An arginine sits on a strand just past a short loop in translation initiation factor IF-1, offering a positive charge, a long flank to lean on and a backbone able to hydrogen bond. This IF-1, from an unclassified Acidobacteriota bacterium, was the target for a 123-residue nanobody, which a script edited one candidate at a time. Every structure and outcome here was computed, not measured.

Target sequence: MFEKDPREEDRRGISVEGIVREALPYAQYRVEIDGGRQVIAHAPGGPGRNFIRVLIGDRVRLELAPRDLTRGRIVEKL

Starting nanobody: QVQLQESGGGLVQPGGSLRLSCAASGDDSGLIPNGWYRQAPGHQRELVAVKLAAVVIYYTESVKGRFTISRDNARKMVYLQMNSLKPEDTAVYYCNAPKFLRRGGRGTIEQYWGQGTQVTVSS

Co-folded model of the target and the binder:
């Protein structure tokens, strides 16, 4: 889940769970995290990768960018 | 427009404690302050603490074990309890609230900041 080895968290960014609230242009999504915090996250995918189909209302896990905690990537659908 | 107001700063001796508070005013529907930053003279603003989720809290290394971020959900306030203060903690402390906005059909997150509260740790 979102509890991981602290050393692993330092290497992979900060993991949080949220709910997809809105699809945005350029394969991005507005994801709401606990307490109302908003994050703009990109969908996993691209050439040669399996896509996770992300729909409004899905619960997802994000990895937040270390230098911008308002941005992240969706790493799995929960 | 949202405005954030910090309070609780002051002059304190090394080893002392202060508790900072931050409240949002204006149209703050769905906007909750959840982070603290600081800026010392001659330095860039740095993240001090942020509560990302109920159990996901980040502190910069230099304040771990001394500072505690918390929130009063009923009042929509965020706090920073600062214990064992050191001269290197001297800075202007800002609370922060990100807000999602649409600009020209694109989604962005805009950062809202208060005016800051001065914390000075000196003998």
């Amino acid at each position: 889940m979102f509890e991981k080895d602290p050393r692993e968290e330092d290497r992979r960014g900060i993991s949080v769970e949220g709910i997809v609230r809105e699809a945005l242009p350029y394969a991005q999504y507005r994801v709401e995290i606990d307490g109302g915090r908003q994050v703009i996250a990109h969908a996993p995918g691209g050439p040669g990768r399996n896509f996770i189909r992300v729909l409004i209302g899905d619960r997802v896990r994000l990895e937040l960018a270390p230098r911008d905690l308002t941005r992240g990537r969706i790493v799995e659908k929960l | 427009q949202v405005q954030l107001q910090e309070s609780g700063g002051g002059l304190v001796q090394p080893g002392g404690s202060l508790r900072l508070s931050c409240a949002a005013s204006g149209d703050d529907s769905g906007l909750i302050p959840n982070g603290w930053y600081r800026q010392a003279p001659g330095h860039q603003r740095e993240l001090v603490a942020v509560k990302l989720a109920a159990v996901v809290i980040y502190y910069t290394e230099s304040v771990k074990g001394r500072f505690t971020i918390s929130r009063d959900n009923a009042r929509k306030m965020v706090y920073l309890q600062m214990n064992s203060l050191k001269p290197e903690d001297t800075a202007v402390y800002y609370c922060n609230a990100p807000k999602f906005l649409r600009r020209g059909g694109r989604g962005t997150i805009e950062q809202y900041w208060g005016q800051g509260t001065q914390v000075t740790v000196s003998s």

Numbering runs sequentially along each chain rather than by an antibody scheme. Swapped residues always belong to the binder, and the residues they touch to the target.

The first candidate combined p.Ala54Asn in CDR2 with p.Phe100Leu in CDR3. Ala54's backbone had hydrogen bonded to Asp34, while Phe100 lay against Leu24, Arg30, Gln38 and Ile40. Relative to the start, the pair was predicted to be detrimental to binding and was dropped. No reliable placement emerged. Leucine may cover that patch less well than a ring, though either swap could be responsible.

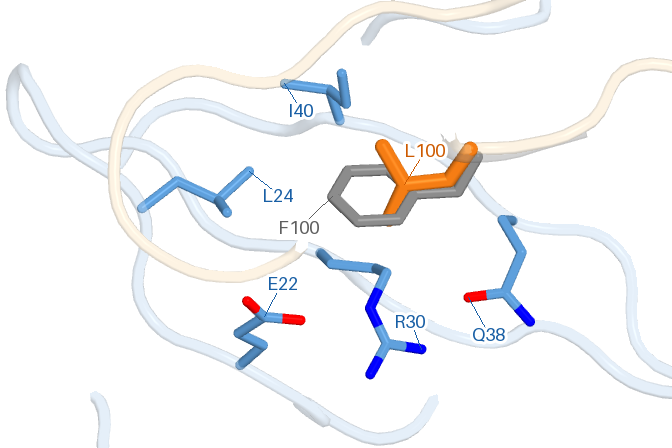
The swap p.Phe100Leu laid onto the earlier pose, with the old side chain gray, the new one orange and target residues including Leu24, Arg30, Gln38 and Ile40 blue. Here and below, any dashes link polar atoms that lie close in one sampled model; the text counts only contacts that most of the models share.

Next came p.Ala53Ser and p.Gly107Pro. Ala53 had only brushed Ile33 and Asp34, and Gly107 had grazed Ile40. With these swaps, predicted binding improved, making this the best design so far. Ser53 settled against Asp34 and Pro107 against Leu24. The nanobody shifted, bringing its Leu47 and Val50 onto the target's Leu69 and taking Phe100 off Leu24 and Ile40. Proline may have stiffened CDR3 while adding nonpolar contact, but the credit is shared.

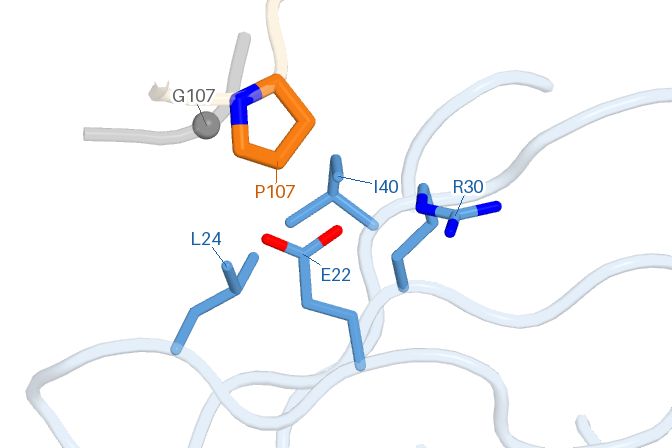
The swap p.Gly107Pro near the target's Glu22, Leu24 and Ile40.

Onto that design went p.Ile32Asn and p.Val56Ser. Ile32, in CDR1, had no lasting contact, and Val56 rested on Val16. Under this pair, computed affinity went up, and both were kept. Asn32 leaned on Arg37, while Ser56 retained Val16 and hydrogen bonded to the backbone of Ser15. A small hydroxyl plausibly suits an exposed strand backbone, although either new contact could have helped.

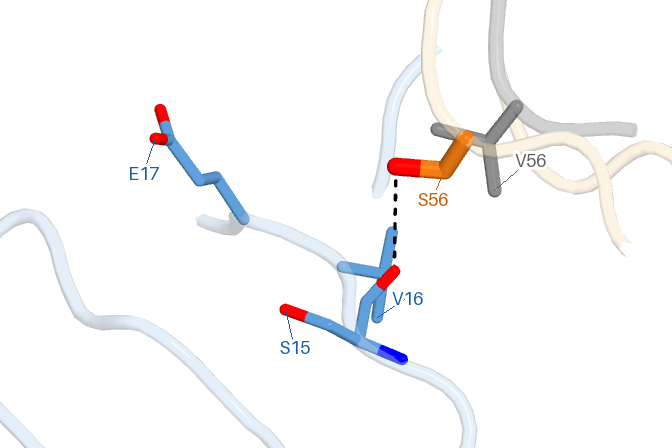
The swap p.Val56Ser beside the target's Ser15 and Val16.

Another candidate carried p.Pro33Leu and p.Pro107Arg. Pro33 had a backbone hydrogen bond to Arg37, and Pro107 sat against Glu22 and Leu24. The swaps made modelled binding weaker and were discarded. Leu33 kept its bond. Arg107 formed a salt bridge with Glu22, but the binder's Arg102 lost its own, and the newcomer lay close to positive Arg30. One bridge was apparently traded for another, at the price of both prolines' rigidity.

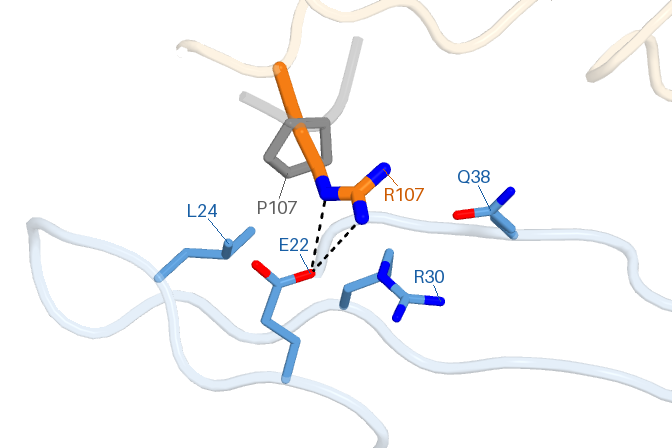
The swap p.Pro107Arg among the target's Glu22, Leu24 and Arg30.

Then came p.Asn34His and p.Ser56Asp. Asn34 was only skimming Arg37, while Ser56 held Ser15 and Val16. This candidate was predicted to underperform the best design so far, which stood. His34 gained packing and a hydrogen bond with Arg37, but Asp56 lost the Ser15 bond. A carboxylate cannot donate a hydrogen bond as serine does, which may have outweighed the gain.

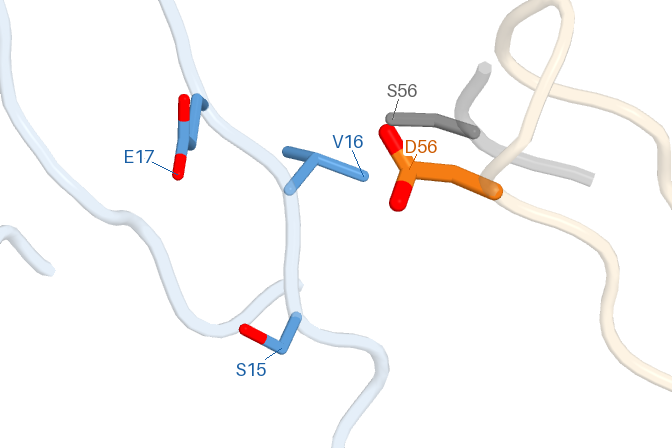
The swap p.Ser56Asp beside the target's Ser15 and Val16.

The swap p.Leu52Tyr was paired with p.Phe100Leu. Leu52 had touched Leu64, and Phe100 now lay on Arg30 and Gln38. The calculations indicated that the pair strongly disfavored complex formation, so it was dropped. The nanobody found no convincing position. Tyrosine may have been too bulky, but losing the phenylalanine confounded the test.

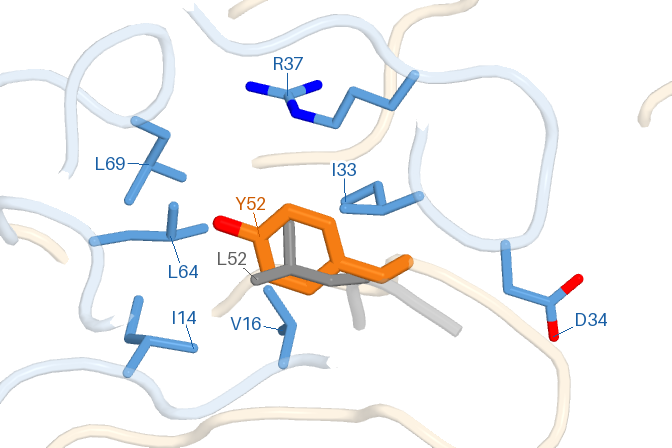
The swap p.Leu52Tyr with target residues including Val16, Arg37 and Leu64.

The following candidate introduced p.Asp28Thr and p.Leu101Val, where neither old residue had a steady partner. The pair was judged likely to benefit binding and was carried forward. The new residues also stayed clear of the target, yet the binder's Asn32 and Lys51 gained backbone hydrogen bonds to Arg37, and its Asn34 reached Leu69. The effect was presumably indirect, perhaps through loop shape.

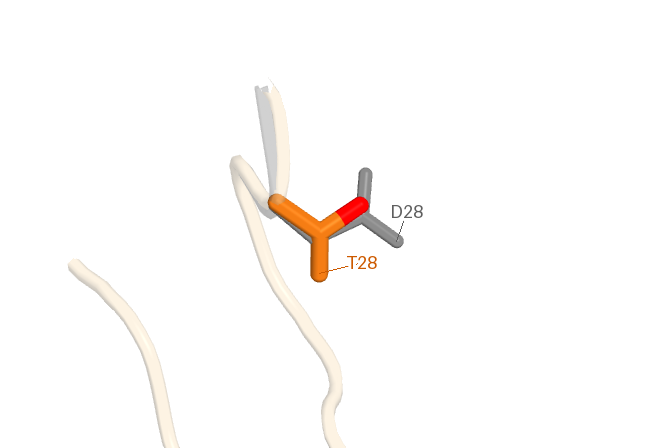
The swap p.Asp28Thr, with no target residue near enough to draw.

A lone swap, p.Gln111Asp, replaced a CDR3 glutamine that hydrogen bonded to Asp68. With it, predicted binding weakened sharply, and the glutamine stayed. Asp111 put one negative charge beside another, and the binder's Asn32, Asn34 and Tyr37 lost contacts too. Repulsion replacing a hydrogen bond is the likely cause.

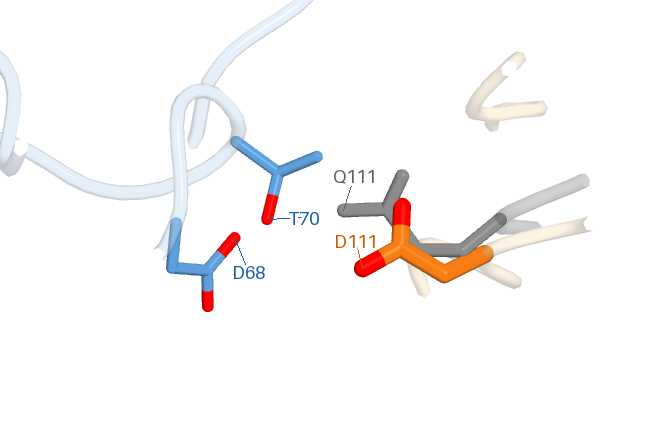
The swap p.Gln111Asp near the target's Asp68 and Thr70.

Next were p.Asn32Arg and p.Ser53Tyr. Asn32 had packed and backbone bonded with Arg37, while Ser53 only brushed Ile33 and Asp34. Under these swaps, expected affinity went down, and neither was kept. Arg32 preserved the Arg37 contacts and added a bond to Gly35's backbone, and Tyr53 pressed on Asp34. The contacts don't explain the loss, though crowding at that loop is possible.

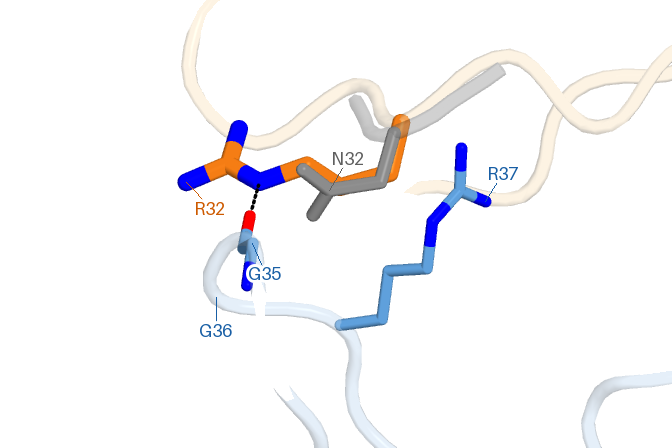
The swap p.Asn32Arg beside the target's Gly35, Gly36 and Arg37.

On its own, p.Phe100Gln replaced the ring resting on Arg30 and Gln38. It made computed binding much weaker and was rejected. Gln100 kept only Gln38, and the binder's Pro107 came against Arg30. A flat aromatic face can stack on an arginine, which a flexible amide probably imitates poorly.

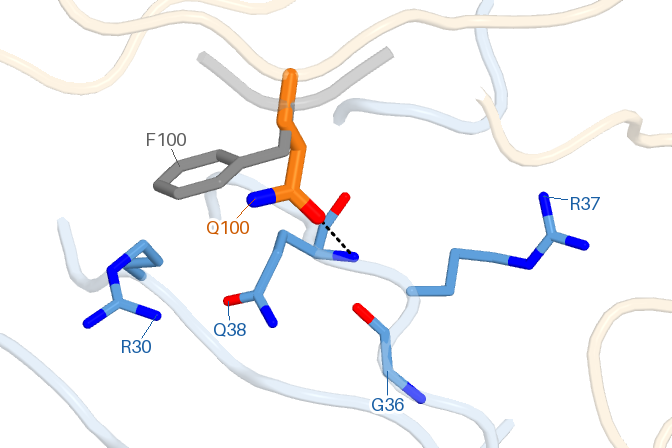
The swap p.Phe100Gln near the target's Arg30 and Gln38.

The swap p.Glu110Asp shortened a CDR3 residue with no regular partner. It was predicted to roughly match the best design so far, which remained in place. Asp110 likewise stayed off the target, so with the charge unchanged there was seemingly little at stake.

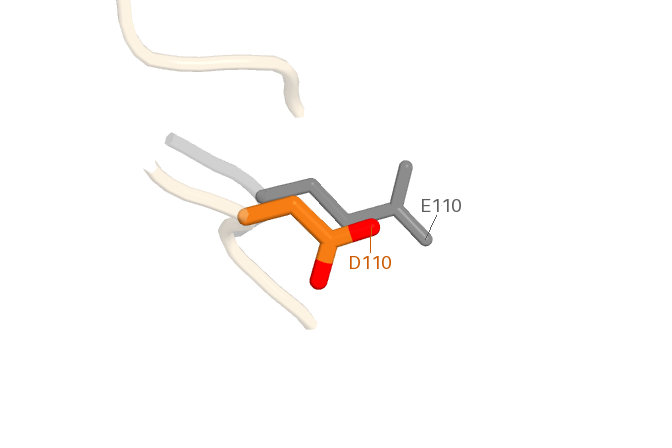
The swap p.Glu110Asp, with no target residue within drawing range.

Another candidate joined p.Val50Ile to p.Ser56Asp. Val50 had rested on Leu69, and Ser56 on Val16. The calculations indicated that these swaps heavily disfavored the complex, and both were dropped. Ile50 kept Leu69, but Asp56 scarcely reached Val16, and the binder's Asn32 and Pro33 lost their backbone bonds to Arg37. Aspartate had now appeared in two losing pairs, making it a suspect, though isoleucine's extra bulk could also have dislodged CDR1.

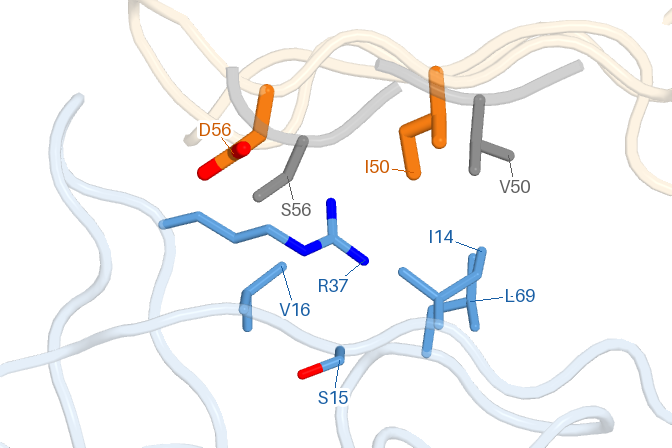
The swaps p.Val50Ile and p.Ser56Asp with the target's Ser15, Val16, Arg37 and Leu69.

Then came p.Asn32Glu and p.Ile109Asp. Asn32 had held Arg37, and Ile109 lay across Val39, Ile40 and Thr70. The pair was predicted to be highly detrimental to binding and was discarded. The pose shifted, Glu32 lost touch with the target, and the binder's Pro33 and Asn34 lost their Arg37 bonds. Asp109 kept Ile40 and formed a salt bridge with the target's Arg71, but sat near negative Asp68. That bridge probably could not repay the lost packing and CDR1 contacts.

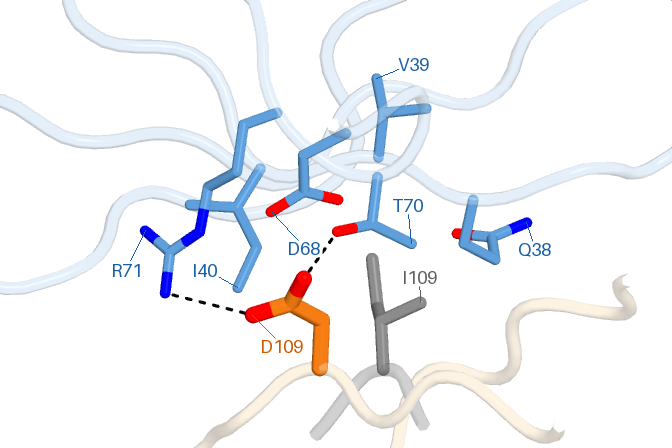
The swap p.Ile109Asp among the target's Val39, Ile40, Asp68, Thr70 and Arg71.

The single swap p.Tyr58His changed a CDR2 ring lying on Ile14. With it, modelled binding improved, giving a new best design so far. His58 lay on the same isoleucine. The smaller ring may fit more comfortably, but the contacts reveal no clear reason.

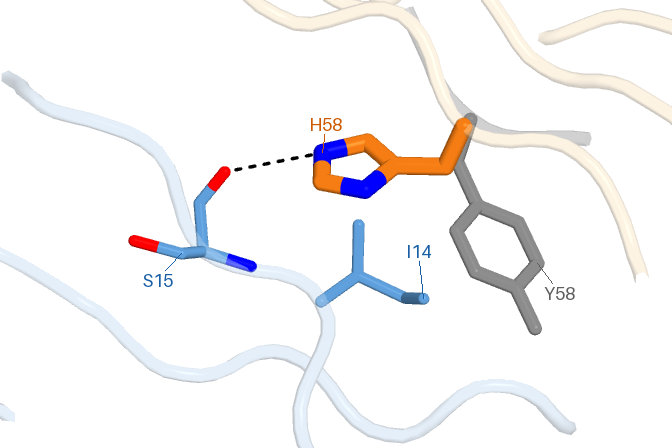
The swap p.Tyr58His beside the target's Ile14 and Ser15.

That design received p.Leu52Tyr and p.Phe100Asn. Leu52 now packed and backbone bonded with Arg37, while Phe100 still covered Arg30 and Gln38. Under this pair, predicted affinity fell steeply, and it was dropped. No dependable pose emerged. Since replacing Phe100 had already been costly alone, tyrosine's share remained unknown.

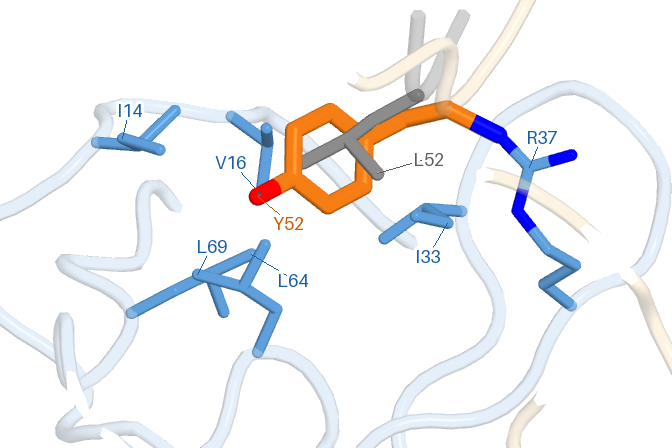
The swap p.Leu52Tyr with target residues including Ile14, Val16 and Arg37.

A further candidate combined p.Phe100Gln with p.Ile109Leu, changing the residues on Arg30 and Gln38 and on Val39, Ile40 and Thr70, respectively. The swaps made expected binding far weaker and were not kept. Leu109 retained its predecessor's partners and added Gln38, while Gln100 again missed Arg30. The missing ring was probably the main cost.

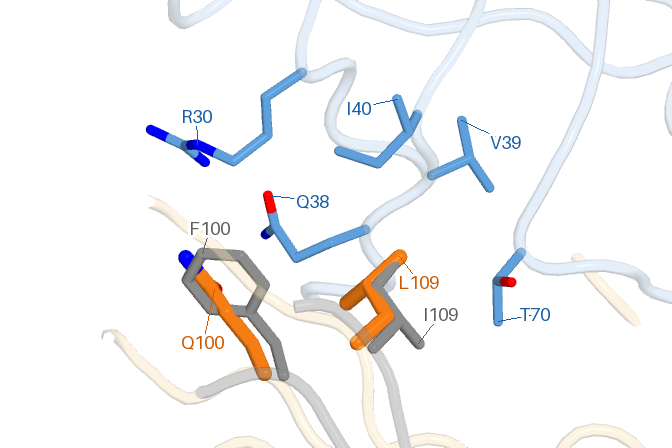
The swaps p.Ile109Leu and p.Phe100Gln with the target's Arg30, Gln38, Val39, Ile40 and Thr70.

Next came p.Asn32Phe and p.Arg102Thr. Asn32 had held Arg37, and Arg102 formed a salt bridge with Glu22 despite lying near Arg30. This candidate was predicted to underperform the best design so far and was set aside. Phe32 kept the Arg37 contacts and added Gly36, but Thr102 reached nothing. Losing the bridge may have cost more than easing the repulsion saved.

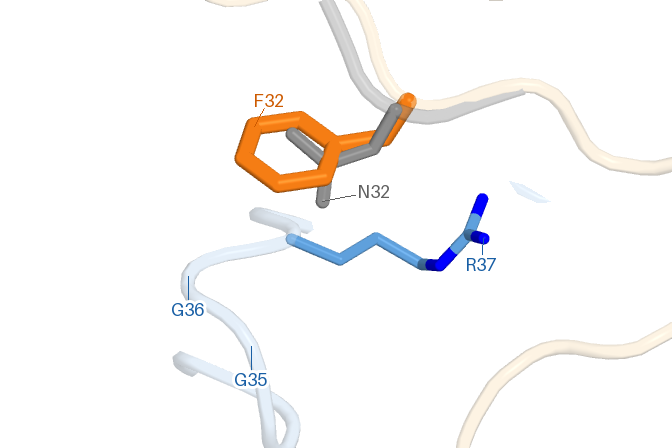
The swap p.Asn32Phe beside the target's Gly35, Gly36 and Arg37.

The swap p.Ser53Leu changed only the serine that grazed Ile33 and Asp34. The calculations indicated that it strongly disfavored complex formation, so serine stayed. Leu53 pressed against Asp34, and the binder's Ser56 came off Val16. Together with the tyrosine result, this suggested that a large side chain against this acidic loop displaces CDR2.

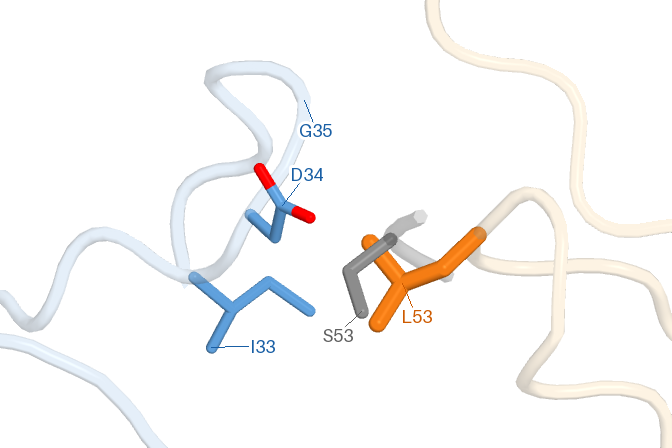
The swap p.Ser53Leu at the target's Ile33, Asp34 and Gly35.

Another candidate carried p.Pro33Asp and p.Arg102Lys. Pro33 had backbone bonded to Arg37, and Arg102 paired with Glu22. The swaps were judged likely to be very detrimental to binding and were dropped. Both interactions survived, but the binder's Asn32 and Asn34 lost their hydrogen bonds to Arg37. Proline may have been holding CDR1 in shape, though lysine's part was not isolated.

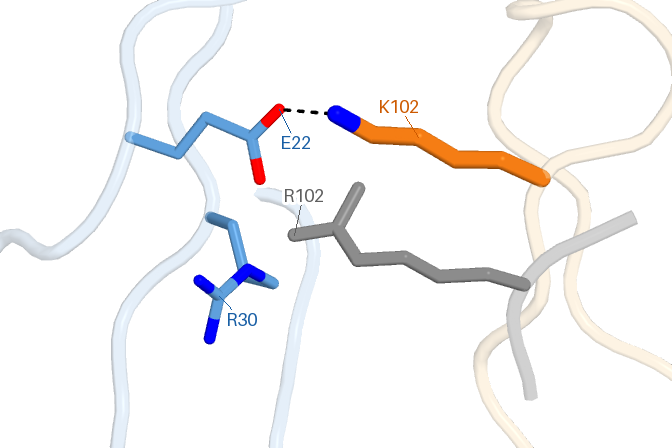
The swap p.Arg102Lys near the target's Glu22 and Arg30.

The overall best was therefore the design that gained p.Tyr58His, on top of p.Ala53Ser, p.Gly107Pro, p.Ile32Asn, p.Val56Ser, p.Asp28Thr and p.Leu101Val. It was predicted to bind far better than the start, with moderate confidence in its interface.

Final nanobody: QVQLQESGGGLVQPGGSLRLSCAASGDTSGLNPNGWYRQAPGHQRELVAVKLSAVSIHYTESVKGRFTISRDNARKMVYLQMNSLKPEDTAVYYCNAPKFVRRGGRPTIEQYWGQGTQVTVSS

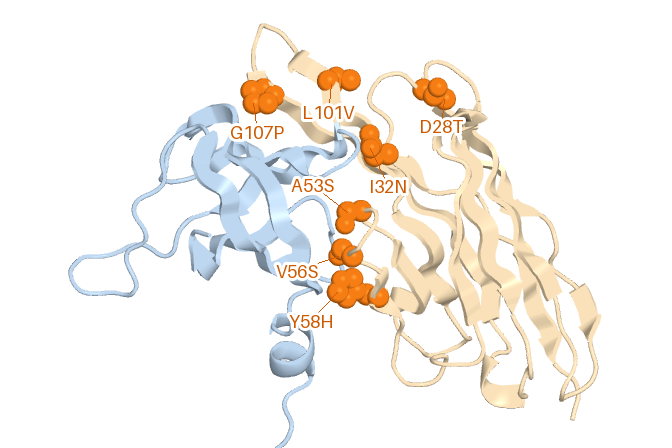
The final complex, with the target pale blue, the binder pale orange and side chains that differ from the start as orange spheres.

The predictions favored a binder that surrounds the target's Arg37 with hydrogen bonds from positions 32 to 34, 51 and 52, mostly through backbone, with proline retained at 33. In CDR3, they favored an aromatic ring at 100 over Arg30 and Gln38, and a neutral hydrogen bonding side chain at 111 for Asp68. Less directly, they supported proline at 107 by Leu24, a nonpolar residue at 109 on Val39, Ile40 and Thr70, and arginine at 102 for Glu22. In CDR2, they favored a small residue at 53, serine at 56 along Ser15 and Val16, and histidine over tyrosine at 58 on Ile14. They argued against bulk at 53, acids near Asp68, probably aspartate at 56 and, most consistently, giving up the phenylalanine at 100.